Nanobody substitutions against a DUF995 domain-containing protein

The target is a DUF995 domain-containing protein from Pseudomonadota, possibly a single domain of it: MNRLTVSGLVLALAAGQVQAGEVLHGDEVISLLVGNTVEATYHNAGESGRHGFFEYYTEDGKILGWETKLEQAGNYTHYVGSWKLDGDKLCASVYGRPYSCSSFEKIKDGEYRRISDNMKFGNVTLHQGKYHPVN

The starting nanobody, numbered sequentially along its chain, is: QVQLQESGGGLVQAGGSLRLSCAASGRGVIFLGMGWYRQAPGKERELVATITINGVTDYADSVRGRFTIARDNAKNTVYLQMNSLNPEDTAVYYCNAKVYDRRSGQHLEYWGQGTQVTVSS

Folding the sequences together gives this model.
């Protein structure tokens, strides 16, 4: 349960409309993610390596994901999930796990914090459309 | 409740143009995707063009380069500009919307009643 493979993140807004320190609520996040693929990295507490992932968000509430440990790049595991909103939070469920819900804070360009558990995501890039890693 | 109102259909000569509009309304929903499908007599309904809330488009091969889909998020309205029309484009055109309903927490899909486009040779 401590594996924090979480969907959801965000966004290099081309126009610079999200400022450092700004909190993005669920409907703002999903309005940016639907139809697009978010790429990011993170580090689980207690692990020596970093993880990378891509998540594509659909209009019908699905998530198509690909993840890897970065020292093993090129060996991506595909997964599926679902998303919904609960109040002002975006909720995601991957690998059949219970929904995990949060808002997000932009720390700086390419770096975001999931507020619910303080997980930090780096190298955050938003790819237009469905985009997944090349094997 | 979500309602979709199409307009802009009609009769046009081959080589001509038409612009379809679909105005969407509904409380407590987010219009995540909108688009156009068409159905000619005796055929299955087929995708023409779709556009996401973020402006990502998809087109059927038969219309690529001739049709352009656009959306005005402030008005929840989607448009289909149809150029270089030919008789094969004759069909009833249906608006489609994929929404998230905040009150029920459901992902739902809605269809308009359709508007006829007829291209004469």
């Amino acid at each position: 349960m401590n594996r924090l493979t979480v969907s959801g993140l965000v966004l290099a807004l081309a126009a610079g409309q999200v400022q450092a320190g700004e909190v993005l609520h669920g409907d703002e996040v999903i309005s940016l993610l639907v139809g697009n693929t978010v790429e990011a990295t993170y580090h689980n507490a207690g692990e020596s390596g970093r993880h990378g992932f891509f998540e594509y968000y659909t209009e019908d509430g699905k998530i198509l994901g690909w993840e890897t440990k970065l020292e093993q790049a090129g060996n991506y595991t595909h997964y599926v999930g679902s998303w919904k909103l609960d109040g002002d939070k975006l909720c995601a469920s991957v690998y059949g796990r219970p929904y995990s819900c949060s808002s997000f804070e932009k720390i700086k360009d390419g770096e975001y914090r999931r507020i619910s558990d303080n997980m930090k995501f780096g190298n955050v890039t938003l790819h237009q459309g469905k985009y997944h890693p090349v094997n | 409740q979500v309602q979709l109102q199409e307009s802009g259909g009609g009769l046009v000569q081959a080589g001509g143009s038409l612009r379809l509009s679909c105005a969407a309304s509904g409380r407590g929903v987010i219009f995540l995707g909108m688009g156009w499908y068409r159905q000619a007599p005796g055929k299955e309904r087929e995708l023409v063009a779709t556009i996401t809330i973020n402006g990502v488009t998809d087109y059927a091969d038969s219309v690529r380069g001739r049709f352009t889909i656009a959306r005005d998020n402030a008005k929840n309205t989607v448009y289909l500009q149809m150029n270089s029309l030919n008789p094969e484009d004759t069909a009833v055109y249906y608006c489609n919307a994929k929404v998230y309903d905040r009150r029920s927490g459901q992902h739902l899909e809605y269809w308009g009643q359709g508007t006829q486009v007829t291209v004469s040779s």

All structures and binding changes here are predicted by computation, not measured.

What happens when the nanobody's Tyr100, in CDR3, becomes arginine? With Tyr100Arg the modelled interaction gets weaker. Tyrosine lies against target Lys84 and Leu85 and hydrogen-bonds to the Leu85 backbone, whereas the variant cannot be placed reliably. A flexible, positive side chain is probably a poor substitute for a ring beside a lysine and a leucine. The starting design remains the parent, the best design so far.

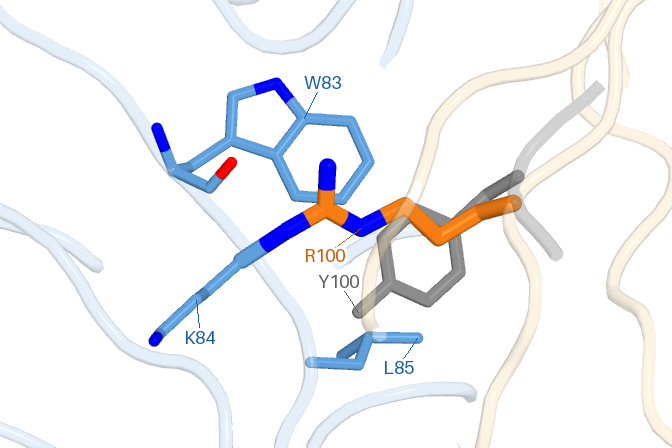
Tyr100Arg beside target Trp83, Lys84 and Leu85, with the old side chain gray, the new one orange and the target's residues blue. Only one of the repeated predictions is pictured each time, with dashes for its possible hydrogen bonds; the discussion ignores those that don't recur across predictions.

How does Ile53Leu, in CDR2, compare? The calculation disfavors it. Isoleucine rests on Ser31 in a target helix, and with leucine the binding position becomes uncertain. The two are equally large and hydrophobic, so the fit may depend on isoleucine's branch close to the backbone. Ile53 stays.

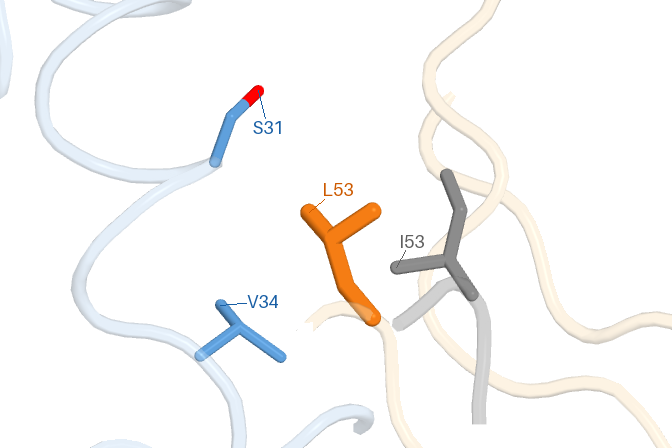
Ile53Leu with target Ser31 and Val34.

What does His107Phe do in CDR3? The modelled interaction gets much stronger. Histidine sits against target Asp60, Gly61 and Trp83 and hydrogen-bonds to the Gly61 backbone. Phenylalanine gives up that bond but keeps those neighbors and reaches target Glu59, which also gains a salt bridge with the nanobody's Lys98. A nonpolar ring plausibly suits the tryptophan and the flat surface at the glycine. This variant becomes the parent.

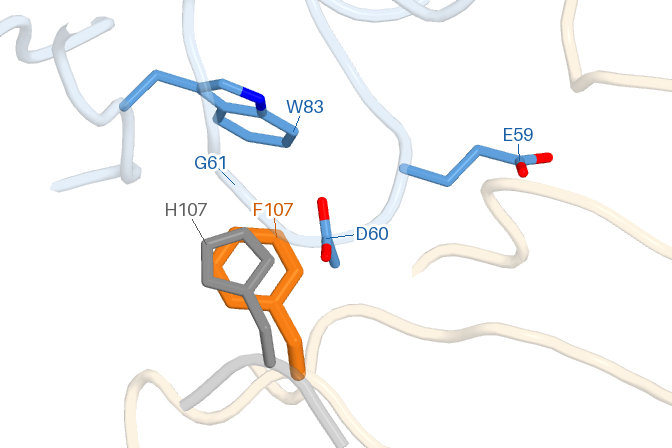
His107Phe among target Glu59, Asp60, Gly61 and Trp83.

What if that ring gains a hydroxyl, as in Phe107Tyr? The substitution is strongly disfavored by the calculation. Phenylalanine's seat against target Glu59, Asp60, Gly61 and Trp83 gives way to a complex with no dependable arrangement. The hydroxyl may lack room, or be buried without a hydrogen-bond partner. The parent keeps Phe107.

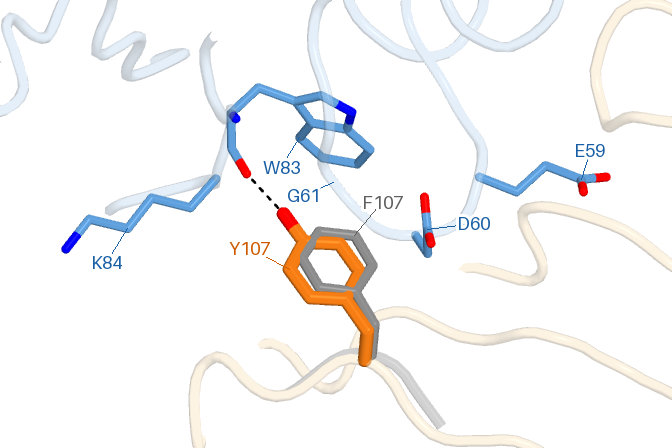
Phe107Tyr with target Glu59, Asp60, Gly61, Trp83 and Lys84.

What follows from Lys98Ile, also in CDR3? The modelled interaction becomes far weaker. Lysine lies along target Glu59 and pairs with its negative charge; with isoleucine, no convincing binding position emerges. A shorter, uncharged side chain cannot make the salt bridge, which likely contributes to the loss. Lys98 is retained.

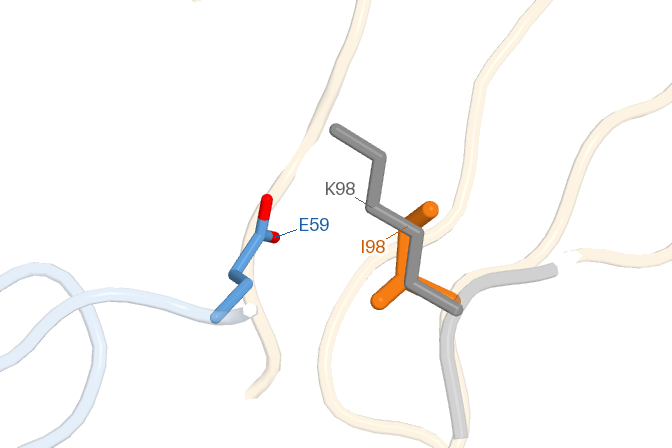
Lys98Ile next to target Glu59.

How does the nanobody fare with Asn54Phe in CDR2? The calculation disfavors it heavily. Asparagine hydrogen-bonds to the backbone of target Ser31, Leu32 and Val34, around the end of the helix, and to target Asn36. The variant's placement is unresolved. Phenylalanine's side chain offers no such bonds and is probably too bulky here, so it is not adopted.

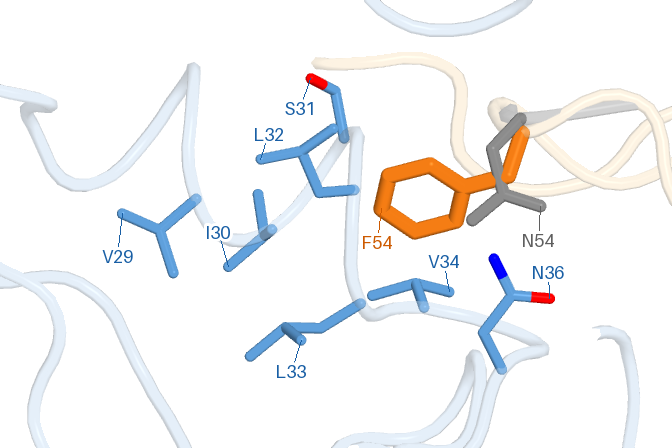
Asn54Phe, laid onto the earlier design's pose, with target Val29 through Val34 and Asn36.

What is the effect of Phe107Asn? It greatly weakens the modelled interaction. The ring that covers target Glu59, Asp60, Gly61 and Trp83 is gone, and the prediction settles on no trustworthy complex. A small polar amide presumably cannot supply the same broad, nonpolar face. The parent is unchanged.

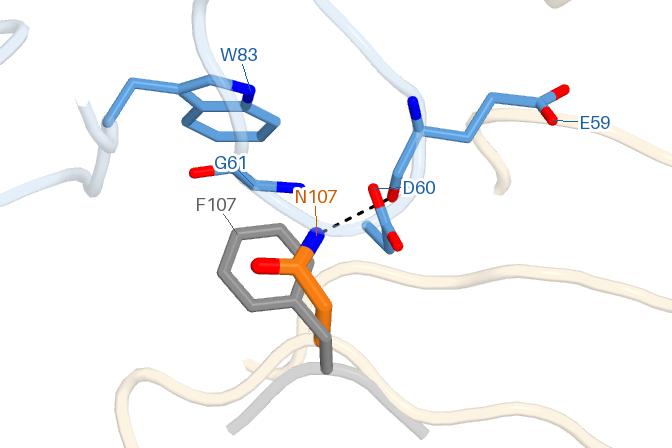
Phe107Asn near target Glu59, Asp60, Gly61 and Trp83.

What happens when Arg102Gly removes a CDR3 side chain? The modelled interaction gets much weaker. Arginine forms a salt bridge with target Asp27 and a hydrogen bond to the backbone of target Gly87, while glycine makes no lasting contact. Losing all reach to the target is a likely cause, and glycine may also loosen the loop. Arg102 stays in place.

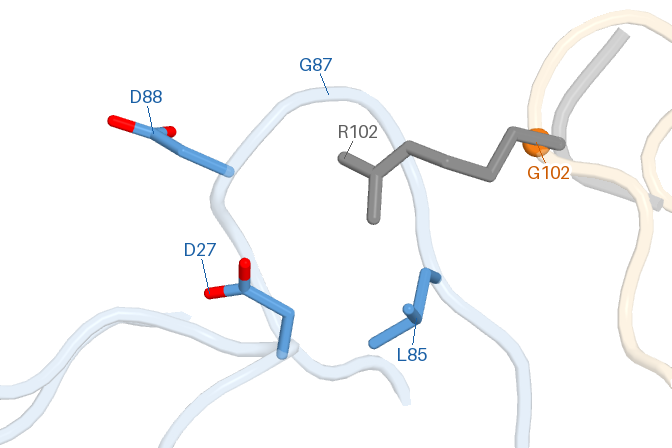
Arg102Gly with target Asp27, Leu85, Gly87 and Asp88.

How does Asn54Thr change things? It is favored by the calculation. Of asparagine's hydrogen bonds to target Ser31, Leu32, Val34 and Asn36, threonine keeps only the one to the Val34 backbone, but it nestles against target Leu32 and Asn36. A compact side chain with both a hydroxyl and a methyl group seems to fit well enough to outweigh the lost bonds. Thr54 joins Phe107 in the parent.

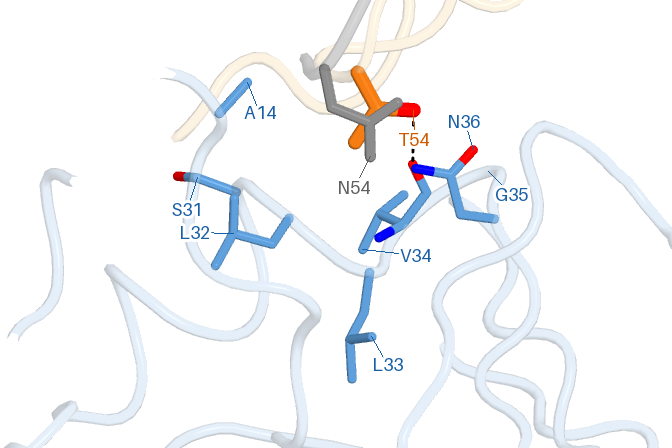
Asn54Thr with target Ala14 and Ser31 through Asn36.

What does Val56Trp bring to CDR2? A much weaker modelled interaction results. Valine and tryptophan both touch target Gln128 and Gly129, so the contacts do not explain the drop. The large ring gains no new partner and may be awkward to accommodate. The parent keeps valine.

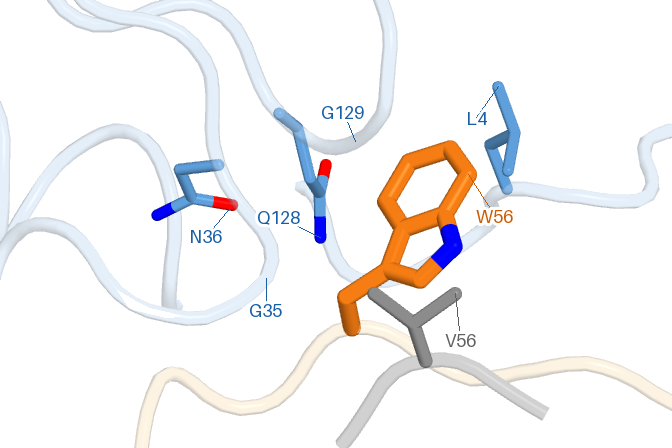
Val56Trp with target Leu4, Gly35, Asn36, Gln128 and Gly129.

How does Thr52Leu, in the same loop, perform? The modelled interaction gets stronger. Threonine touches target Gly35 and Glu59; leucine stays with Glu59 and trades Gly35 for Val34. The nanobody's Thr54 also comes against target Val34, while the nanobody's Leu32 loses touch with it. A larger hydrophobic side chain plausibly covers this valine better. Leu52 is carried forward with Thr54 and Phe107.

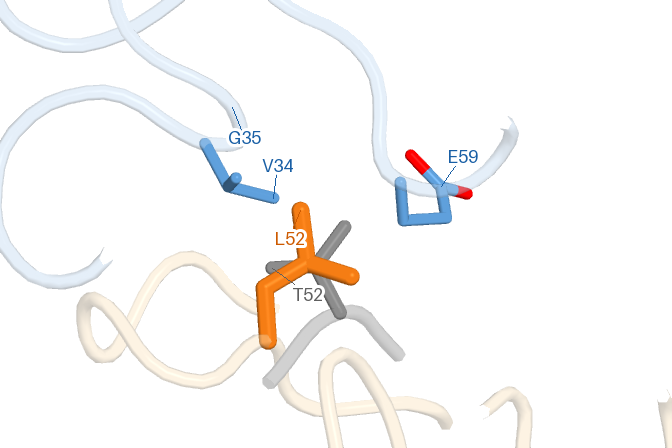
Thr52Leu beside target Val34, Gly35 and Glu59.

What about Arg102Tyr? The modelled interaction is about the same. Arginine's salt bridge to target Asp27 and hydrogen bond to the Gly87 backbone disappear, and tyrosine leans on target Leu85 instead. Taken with the glycine trial, this suggests that the position needs a side chain that reaches the target, though not necessarily a charged one. The parent retains arginine.

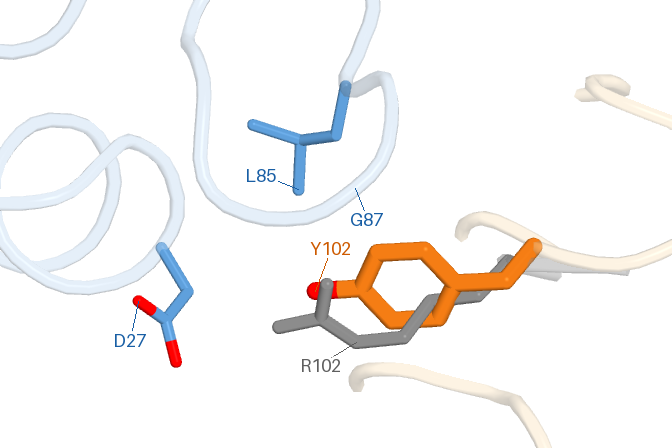
Arg102Tyr with target Asp27, Leu85 and Gly87.

What does Ile30Leu do in CDR1? The calculation shows no clear preference. The nanobody's isoleucine rests on the target's own Ile30, whereas leucine only grazes target Asp27, Ile30 and Leu85. This contact appears more forgiving of shape than the one at nanobody position 53. Isoleucine stays.

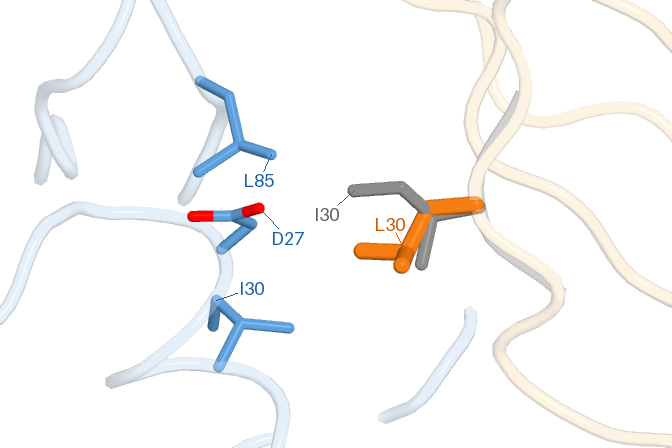
The nanobody's Ile30Leu near target Asp27, Ile30 and Leu85.

How is Ile53Gln received? It is strongly disfavored by the calculation. In the current parent, isoleucine contacts target Ser31 and Val34; glutamine keeps only Ser31. A polar, flexible side chain probably covers the valine poorly, and the earlier leucine result suggests that shape matters as well as hydrophobicity. Ile53 is kept.

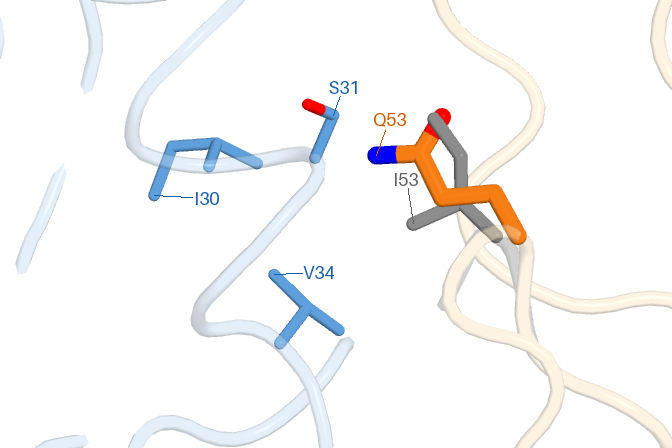
Ile53Gln with target Ile30, Ser31 and Val34.

What comes of adding a methyl group in CDR1 with Gly33Ala? The modelled interaction is essentially unchanged. Glycine has no consistent contact with the target, and alanine touches target Glu59. There is apparently room for the methyl, but little to gain from it. The parent keeps glycine.

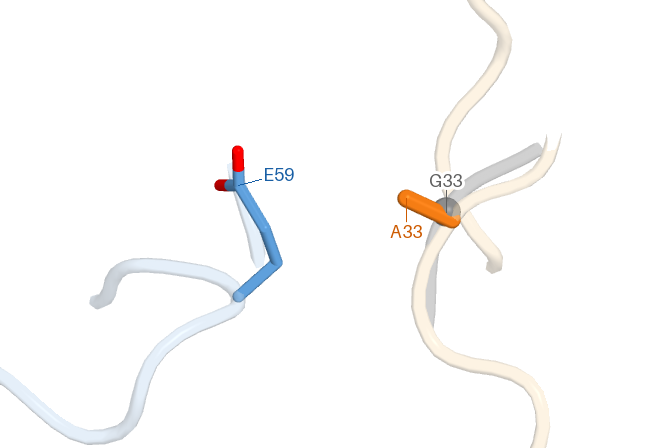
Gly33Ala next to target Glu59.

What does Phe107Asn do now that the parent carries Leu52 and Thr54? Again the modelled interaction is far weaker. Phenylalanine here lies on target Asp60, Gly61 and Trp83. Asparagine keeps Asp60 and hydrogen-bonds to the Glu59 backbone, but leaves Gly61 and Trp83. Elsewhere, the nanobody's Tyr100 picks up target Trp83, and its Leu32 gains target Val34 as its Ile53 loses it. Neither the new bond nor these shifts seem to make up for the ring, and Phe107 remains.

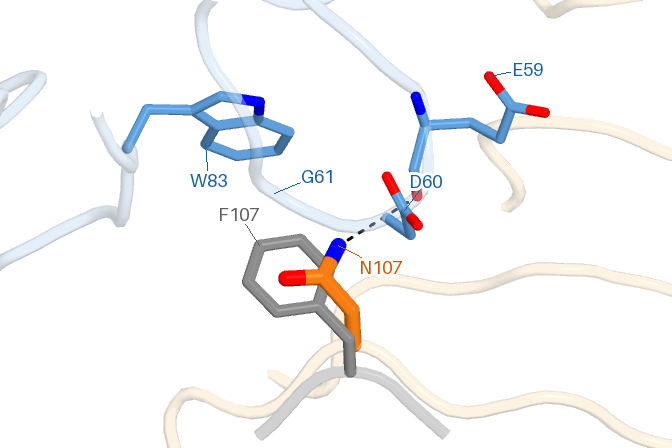
Phe107Asn in the updated parent, with target Glu59, Asp60, Gly61 and Trp83.

What happens with Thr54Gln? The calculation disfavors it by a wide margin. Threonine fits against target Leu32 and Val34 and bonds to the Val34 backbone. Glutamine keeps that bond and adds one to the Gly35 backbone, but its packing moves to target Gly35 and Asn36. The nanobody's Leu52 also loses target Val34, which the nanobody's Leu32 regains. The longer side chain likely disturbs the close fit around the valine, so Thr54 stays.

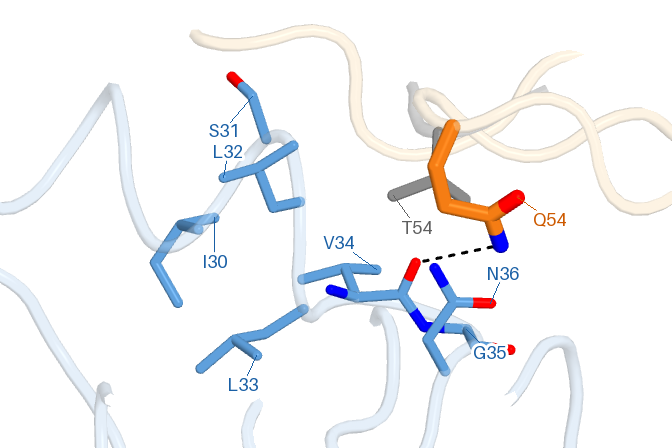
Thr54Gln with target Ile30 through Asn36.

The best design overall carries Thr52Leu, Asn54Thr and His107Phe. Its interface is confidently predicted, and its modelled interaction is much stronger than that of the starting nanobody. Its sequence is: QVQLQESGGGLVQAGGSLRLSCAASGRGVIFLGMGWYRQAPGKERELVATILITGVTDYADSVRGRFTIARDNAKNTVYLQMNSLNPEDTAVYYCNAKVYDRRSGQFLEYWGQGTQVTVSS

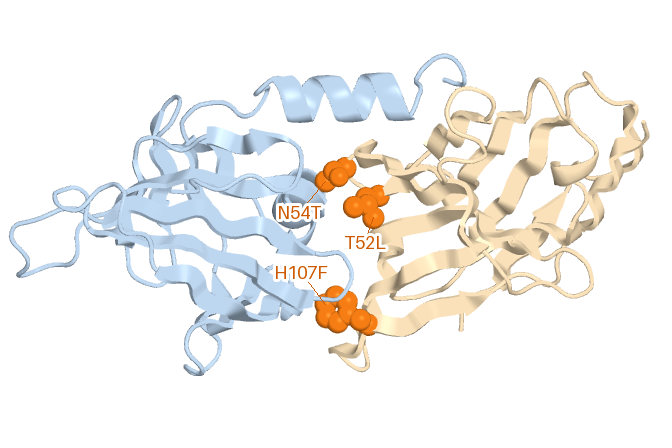
The whole final complex, with the target pale blue, the nanobody pale orange and the side chains that differ from the start as orange spheres.

For this target, the predictions favor a nonpolar aromatic ring at nanobody position 107, lying on target Asp60, Gly61 and Trp83. Phenylalanine does better there than histidine, tyrosine or asparagine. Nearby, they favor tyrosine over arginine at nanobody position 100, against target Lys84 and Leu85. Position 102 needs a side chain that reaches the target, either arginine to Asp27 or tyrosine to Leu85, and glycine should be avoided. Lysine is preferred to isoleucine at position 98, although its salt bridge with target Glu59 is not among the final design's contacts.

Around target Ser31, Leu32 and Val34, the predictions favor a closely fitted CDR2: hydrophobic leucine at 52, isoleucine at 53 and a small hydrogen-bonding residue, preferably threonine, at 54. They disfavor leucine or glutamine at 53, long or bulky side chains at 54 and tryptophan at 56. In CDR1, the nanobody's Leu32 rests on target Glu59 and Trp83 but is untested, while positions 30 and 33 tolerate the modest changes tried. Across these trials, a snug fit tends to count for more in the calculation than an extra hydrogen bond.